The target is a HEAT repeat domain-containing protein from Pseudomonadota, or possibly one domain of it: MTGQGTRPEDVLPDDQDFTTIQGVRVRKGTIFAALKNIELLQSGDPELRAAALKTLRDLAPALVVLDLHRHFQCRDPEVEQLIADAAEKLEG

The starting design is a 63-residue minibinder: SILVKYFLELNSDLSPKEKRKAERFLSKLERYFIIKSEESARRFAEILHRNYDYIVGDFPEEQ

Predicted complex (target, then binder):
């Protein structure tokens, strides 16, 4: 059953627009969503910053399984730490 | 950038419109993230290639 699902013409996989990498679901547009939230951090509004950081914490496991943390350093040190924390959590 | 170079090499058959979309995506990514090395650029370009629909596919064509 696992990895042996029906073919695409059986109309199941396309409805969710995600893939699973190392046990983490990665939805279409995850990196784009992360970039939008980093842009919100730059607004200077404390409420938008808090919401953006919360959302980025939720997205970070997907960024980690895509190896973004291995290949890039984020210019924002809070985001860099948030991603590093997610990487440590997934490995520990 | 070197990341754009490697990504477009792996996806050489993209239409001109799709190439522009991918370039805009990578430009926005590199606004906030610094690629660590040329090797990292090659490896991440492969990740983007393998997962194109999940990473780039929903990026809007125009802002």
């Amino acid at each position: 059953m696992t990895g042996q699902g029906t073919r695409p013409e059986d109309v199941l996989p396309d409805d969710q627009d995600f893939t699973t990498i190392q046990g983490v679901r990665v939805r279409k547009g995850t990196i784009f969503a992360a970039l939008k939230n980093i842009e919100l951090l730059q607004s200077g509004d404390p409420e938008l910053r808090a919401a953006a950081l919360k959302t980025l914490r939720d997205l970070a496991p997907a960024l980690v399984v895509l190896d973004l943390h291995r290949h890039f350093q984020c210019r924002d040190p809070e985001v860099e730490q948030l991603i590093a924390d997610a990487a440590e959590k997934l490995e520990g | 950038s070197i990341l754009v170079k490697y990504f477009l090499e792996l996806n050489s058959d993209l239409s001109p419109k799709e190439k522009r979309k991918a370039e805009r995506f990578l430009s926005k990514l590199e606004r906030y993230f610094i690629i660590k090395s040329e090797e990292s650029a090659r490896r991440f370009a492969e990740i983007l290639h393998r997962n194109y629909d999940y990473i780039v596919g929903d990026f809007p064509e125009e802002q």

The binder's short strand pairs with the target backbone from His71 to Arg75, placing binder Phe33 in a hydrophobic pocket lined by target Leu35, Ile38, Leu68, Phe72, Cys74 and Ile83. Binder helix 2 lies along the target helix carrying Ile31 and Leu35, while helix 3 runs from target His71 past Leu66 to Phe18 and Lys28. All structures and binding effects described here are predicted by computation, and none has been measured.

Each candidate mutates the working design, meaning the best binder so far, and is compared with it.

The candidate L29I/I34G/I35V/K36E ranks far lower than the starting design and is dropped. It cannot be placed reliably on the target, so its contacts are unknown. The original binder residues 34 to 36 pair with target His71 and Gln73 and cover Phe72. A flexible glycine and a charge reversal could disturb that segment, though no single mutation can be blamed.

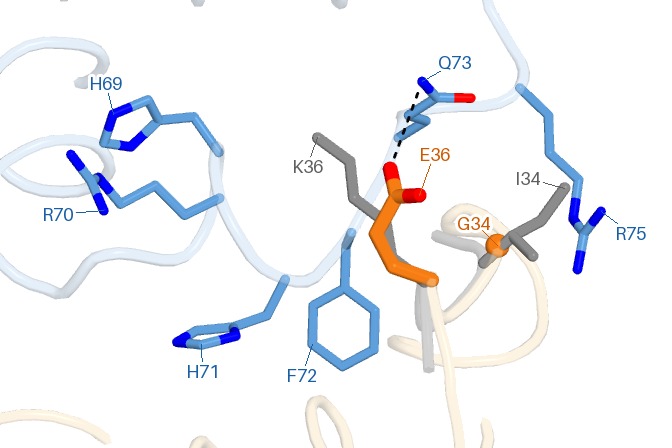
K36E and I34G beside target His69 to Gln73 and Arg75, with old side chains gray, new ones orange and target residues blue. The close-ups each come from a single predicted structure, whose polar contacts are dashed; the text counts only contacts that most of the models share.

Y6F/K28L/E30L/D53Y is predicted to be beneficial and becomes the working design. On helix 2, Leu28 keeps the lysine's contact with target Leu35 and adds Phe32, a plausible match of nonpolar surfaces. On helix 3, Tyr53 hydrogen-bonds to target Asp17 and Lys28, where the aspartate only grazed Lys28. Binder Leu30 retains a backbone hydrogen bond to target Arg75, and binder Phe6 makes no lasting contact. The gain belongs to the set as a whole.

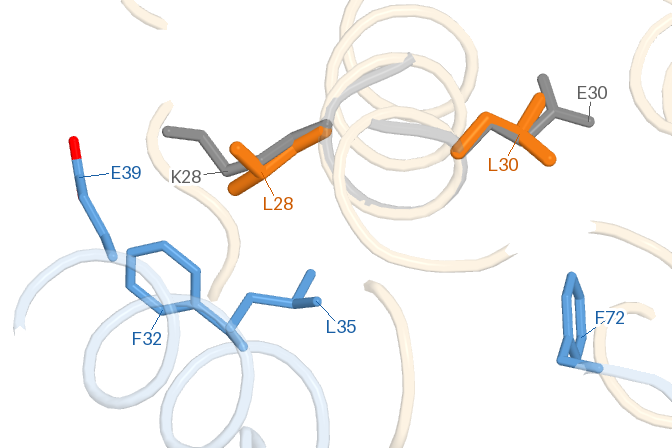
K28L and E30L with target Phe32, Leu35, Glu39 and Phe72.

With S40E/Y54F, both on helix 3, the design ranks far lower. Binder Glu40 still hydrogen-bonds to target His71. Binder Phe54 stays against target Phe18, Thr19 and Lys28 but loses the Asp17 contact and the hydrogen bonds to the backbones of Phe18 and Gly29. The missing hydroxyl may matter, as may the larger, charged residue at 40.

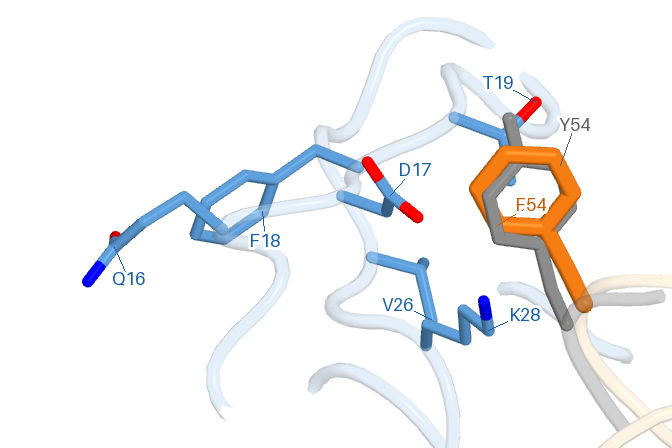
Y54F among target Asp17, Phe18, Thr19 and Lys28.

K36N, in the loop after the strand, is predicted to be neutral and is not kept. Asparagine hydrogen-bonds to the backbone of target Arg70 where lysine reached His69. Backbone pairing with target His71 and packing against Phe72 both survive, which may be why the exchange is tolerated.

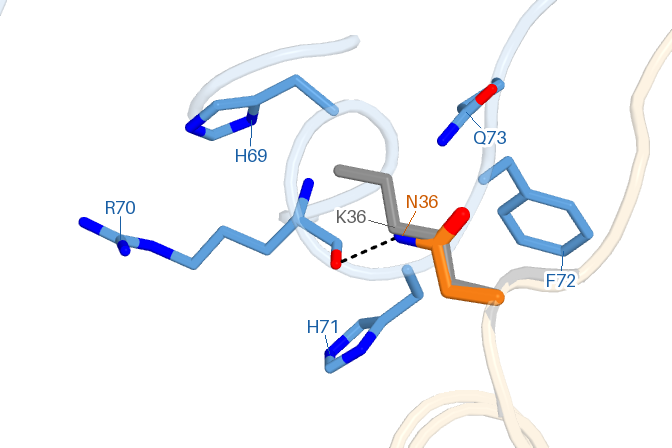
K36N alongside target His69 to Gln73.

Y32Q/R43Y/F44L/Y53L ranks lower. Binder Gln32 gains a hydrogen bond to target Gln42, and binder Tyr43 to the backbone of target Leu66. However, the smaller Leu44 leaves target Leu68 and His71, binder Leu53 has no stable partner, and binder Leu3 and Leu29 come off target Phe72. The new polar contacts apparently do not repay the lost packing.

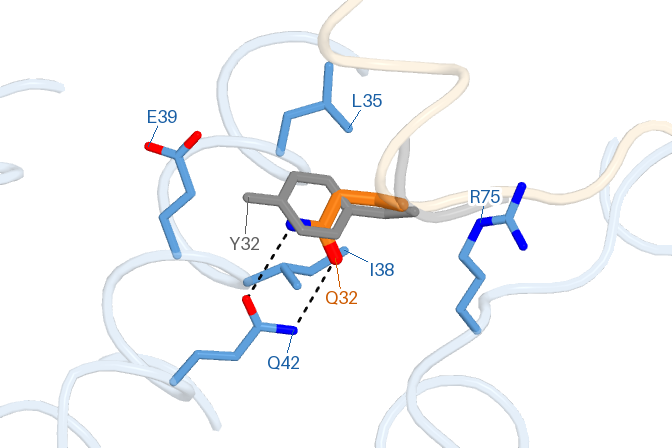
Y32Q with target Leu35, Ile38, Glu39, Gln42 and Arg75.

The prediction for L3F/L29M/S40M/G57Y is strongly deleterious. Binder Phe3 and Met29 still touch target Phe72, Met40 remains against target His71, and Tyr57 rests on target Lys28. Elsewhere, binder Ile35, Ile47 and Tyr53 lose interactions with target His71, Leu66 and Asp17, respectively. The added bulk may shift how the binder sits.

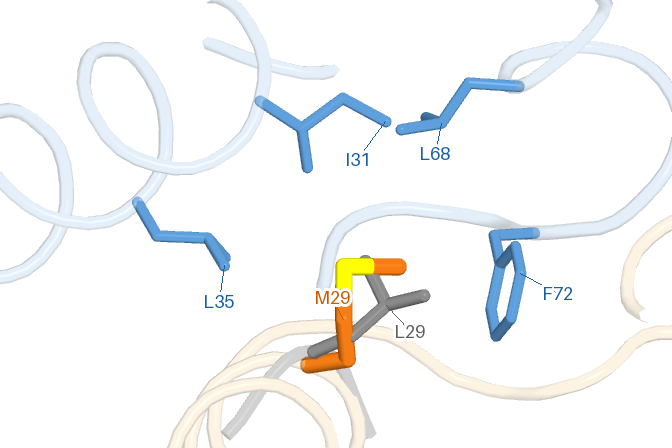
L29M facing target Ile31, Leu35, Leu68 and Phe72.

I35P, in the strand, ranks lower. Proline keeps the contact with target Phe72 but gives up His71, and binder Tyr53 loses its hydrogen bond to target Asp17. Proline constrains the backbone and lacks an amide hydrogen, so it probably suits this paired strand poorly.

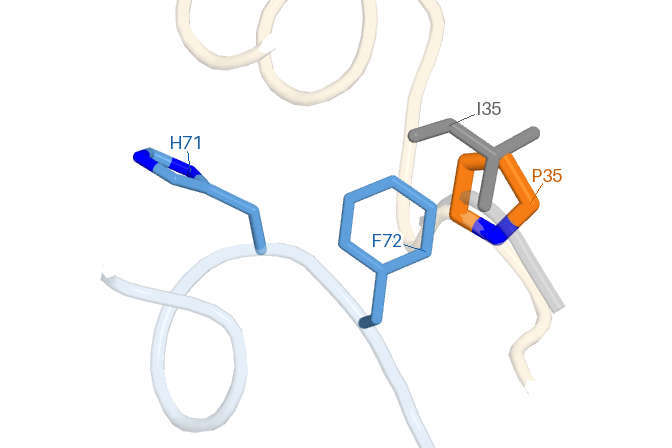
I35P next to target His71 and Phe72.

I34V/Y53D leaves the ranking about level, and the working design stands. Binder Val34 preserves the backbone pairing with target Gln73 and the packing against Arg75. Restoring aspartate at binder position 53 removes the hydrogen bonds to target Asp17 and Lys28, which suggests that they contribute little.

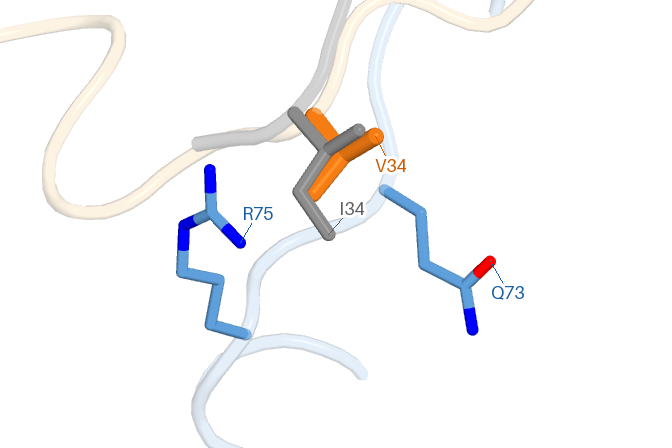
I34V with target Gln73 and Arg75.

R31E, near the end of helix 2, is predicted to be neutral and is not adopted. Both residues hydrogen-bond to target Arg75 through their own backbone, so reversing the charge leaves the contact intact.

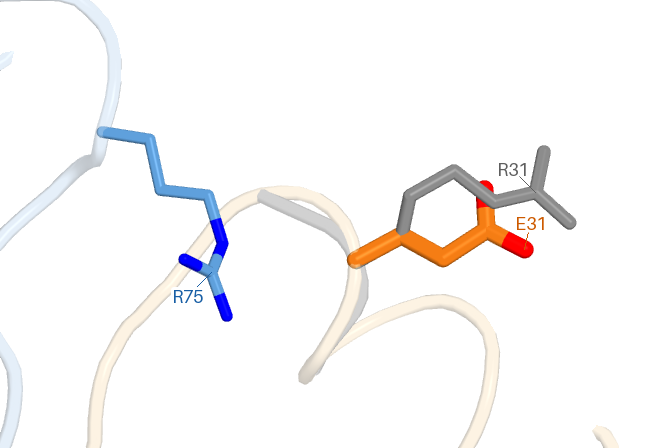
R31E beside target Arg75.

I34V alone ranks about the same, so isoleucine stays. Either side chain rests on target Arg75 while the backbone pairs with target Gln73. Both are β-branched and favor strands, and the extra carbon of isoleucine appears dispensable.

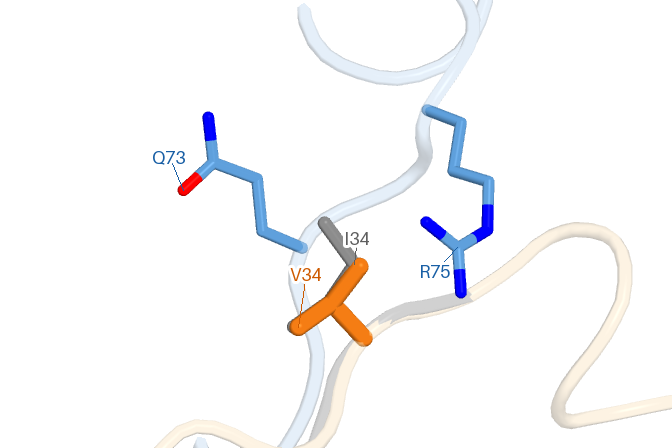
I34V against target Gln73 and Arg75.

L29Y/L30I/F33Y/S40L is predicted to be strongly deleterious. No dependable bound arrangement emerges, leaving only the old contacts as a guide. Binder Leu29 and Phe33 both sit against target Leu35 and Phe72, where tyrosines would bring bulk and hydroxyl groups into nonpolar surroundings. Leucine at 40 also lacks a side chain able to hydrogen-bond to target His71. Any of these could contribute.

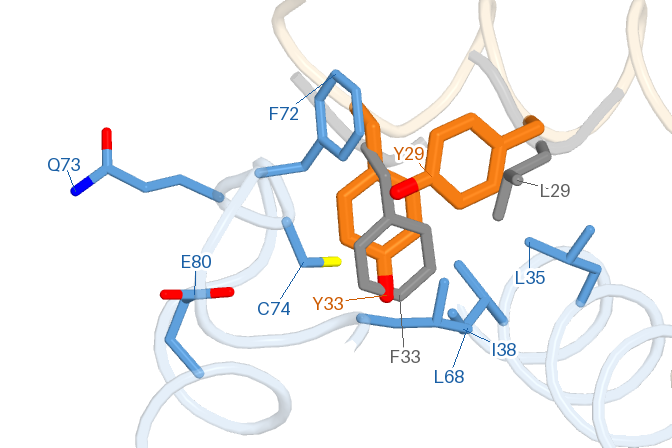
F33Y and L29Y with target Leu35, Ile38, Leu68, Phe72 and Cys74.

The pair I35S/Y54Q ranks far lower. Its position on the target is also uncertain. In the working design, binder Ile35 covers target His71 and Phe72, and the ring of binder Tyr54 lies against target Phe18, Thr19 and Lys28. Smaller polar replacements plausibly weaken both patches at once.

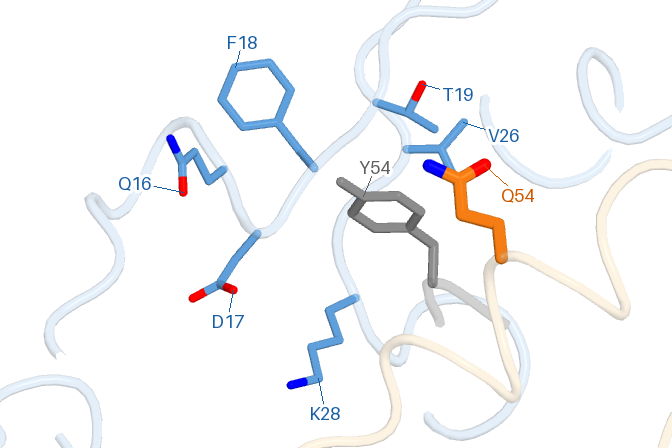
Y54Q, overlaid on the earlier design's pose, near target Asp17, Phe18, Thr19 and Lys28.

I34V/I47V ranks higher and becomes the working design. Val34 keeps the strand's contacts, while Val47 on helix 3 holds target Leu66 and no longer touches Asp67. Binder Tyr32 picks up target Leu35 and Gln42. Because I34V alone is neutral, I47V or the combination is the likely cause, perhaps because a shorter side chain lets the helix settle more comfortably.

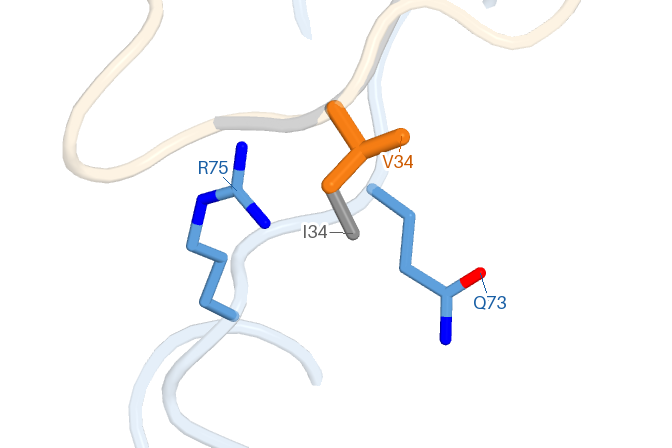
I34V near target Gln73 and Arg75.

For R43N/Y53S, on helix 3, the predicted effect is deleterious. Binder Asn43 still meets target His71, but Ser53 loses target Asp17 and only brushes Lys28, and binder Tyr54 also leaves Asp17. Since aspartate at 53 is tolerated in an earlier candidate, losing Arg43 may be at least as important, although the contacts do not show why.

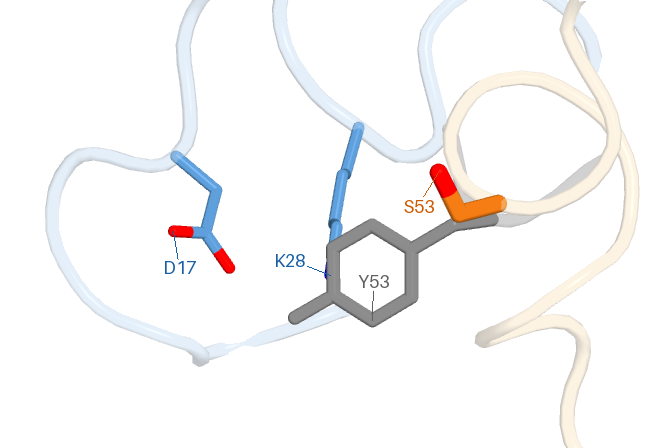
Y53S with target Asp17 and Lys28.

R31S is predicted to be beneficial and is carried forward. The backbone hydrogen bond to target Arg75 persists, and the only other change is that binder Tyr32 leaves target Gln42. These contacts do not explain the gain. Removing a positive charge near Arg75 seems insufficient as a reason, because glutamate here brings no benefit.

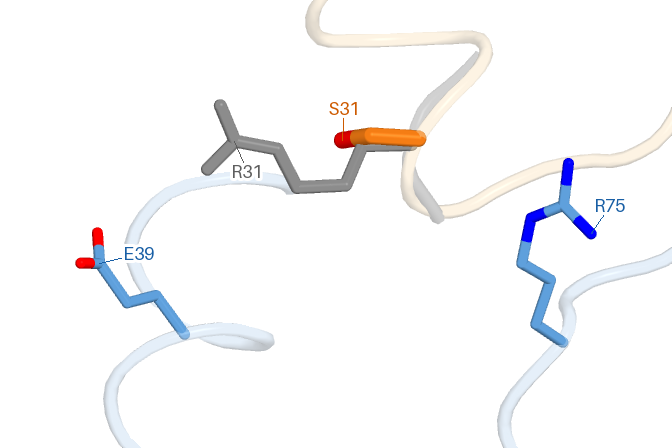
R31S with target Glu39 and Arg75.

L28E/F33I ranks far lower. Binder Glu28 abandons target Phe32 and Leu35 and brings its negative charge close to target Glu39. Binder Ile33 reaches only target Phe72 and Cys74, leaving the rest of the pocket, while binder Leu3, Phe25 and Leu29 lose hydrophobic contacts. Repulsion and an underfilled pocket are both plausible causes.

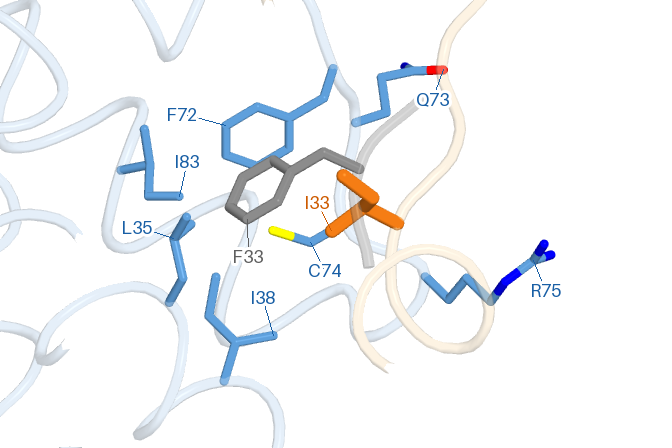
F33I amid target Leu35, Ile38, Phe72, Cys74 and Ile83.

I55V, on helix 3, is predicted to be deleterious and is not kept. Valine touches target Ile31 and Leu66 just as isoleucine does, so the contacts offer no clear explanation. It may fill the space less completely.

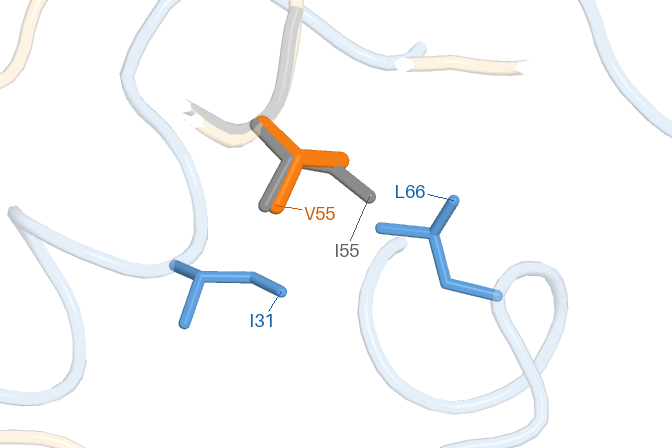
I55V beside target Ile31 and Leu66.

The best design overall carries Y6F/K28L/E30L/R31S/I34V/I47V/D53Y, ranks far higher than the start and has a confidently predicted interface: SILVKFFLELNSDLSPKEKRKAERFLSLLLSYFVIKSEESARRFAEVLHRNYYYIVGDFPEEQ

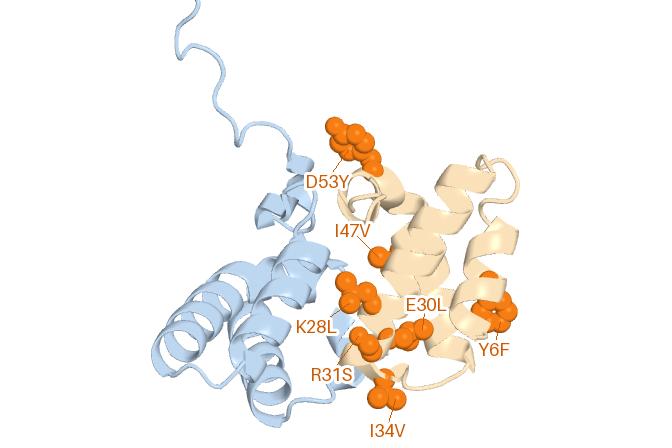
The final complex, with the target pale blue, the binder pale orange and side chains that differ from the start as orange spheres.

The predictions favor a binder that combines backbone pairing with closely fitted hydrophobic side chains. Binder positions 30 to 32, 34 and 36 supply backbone hydrogen bonds to target Arg75, Gln73 and His71. There is some latitude here: isoleucine or valine serves at 34, lysine or asparagine at 36, and serine is preferred at 31. The favored packing puts binder Phe33 in the pocket, Leu28 and Leu29 against target Leu35, and Ile35 and Phe44 over target His71 and Phe72. Along binder helix 3, it uses a small Ser40 and a long Arg43 at target His71, valine at 47 and isoleucine at 55 against target Leu66, and Tyr54 beside target Phe18. Tyrosine at 53 appears optional.

The predictions disfavor proline in the strand and a shorter side chain at 55. On weaker evidence, because the mutations come in groups, they also argue against glycine in the strand, an acid at 28 near target Glu39, larger residues at 40, and replacing binder Leu29, Phe33 or Tyr54.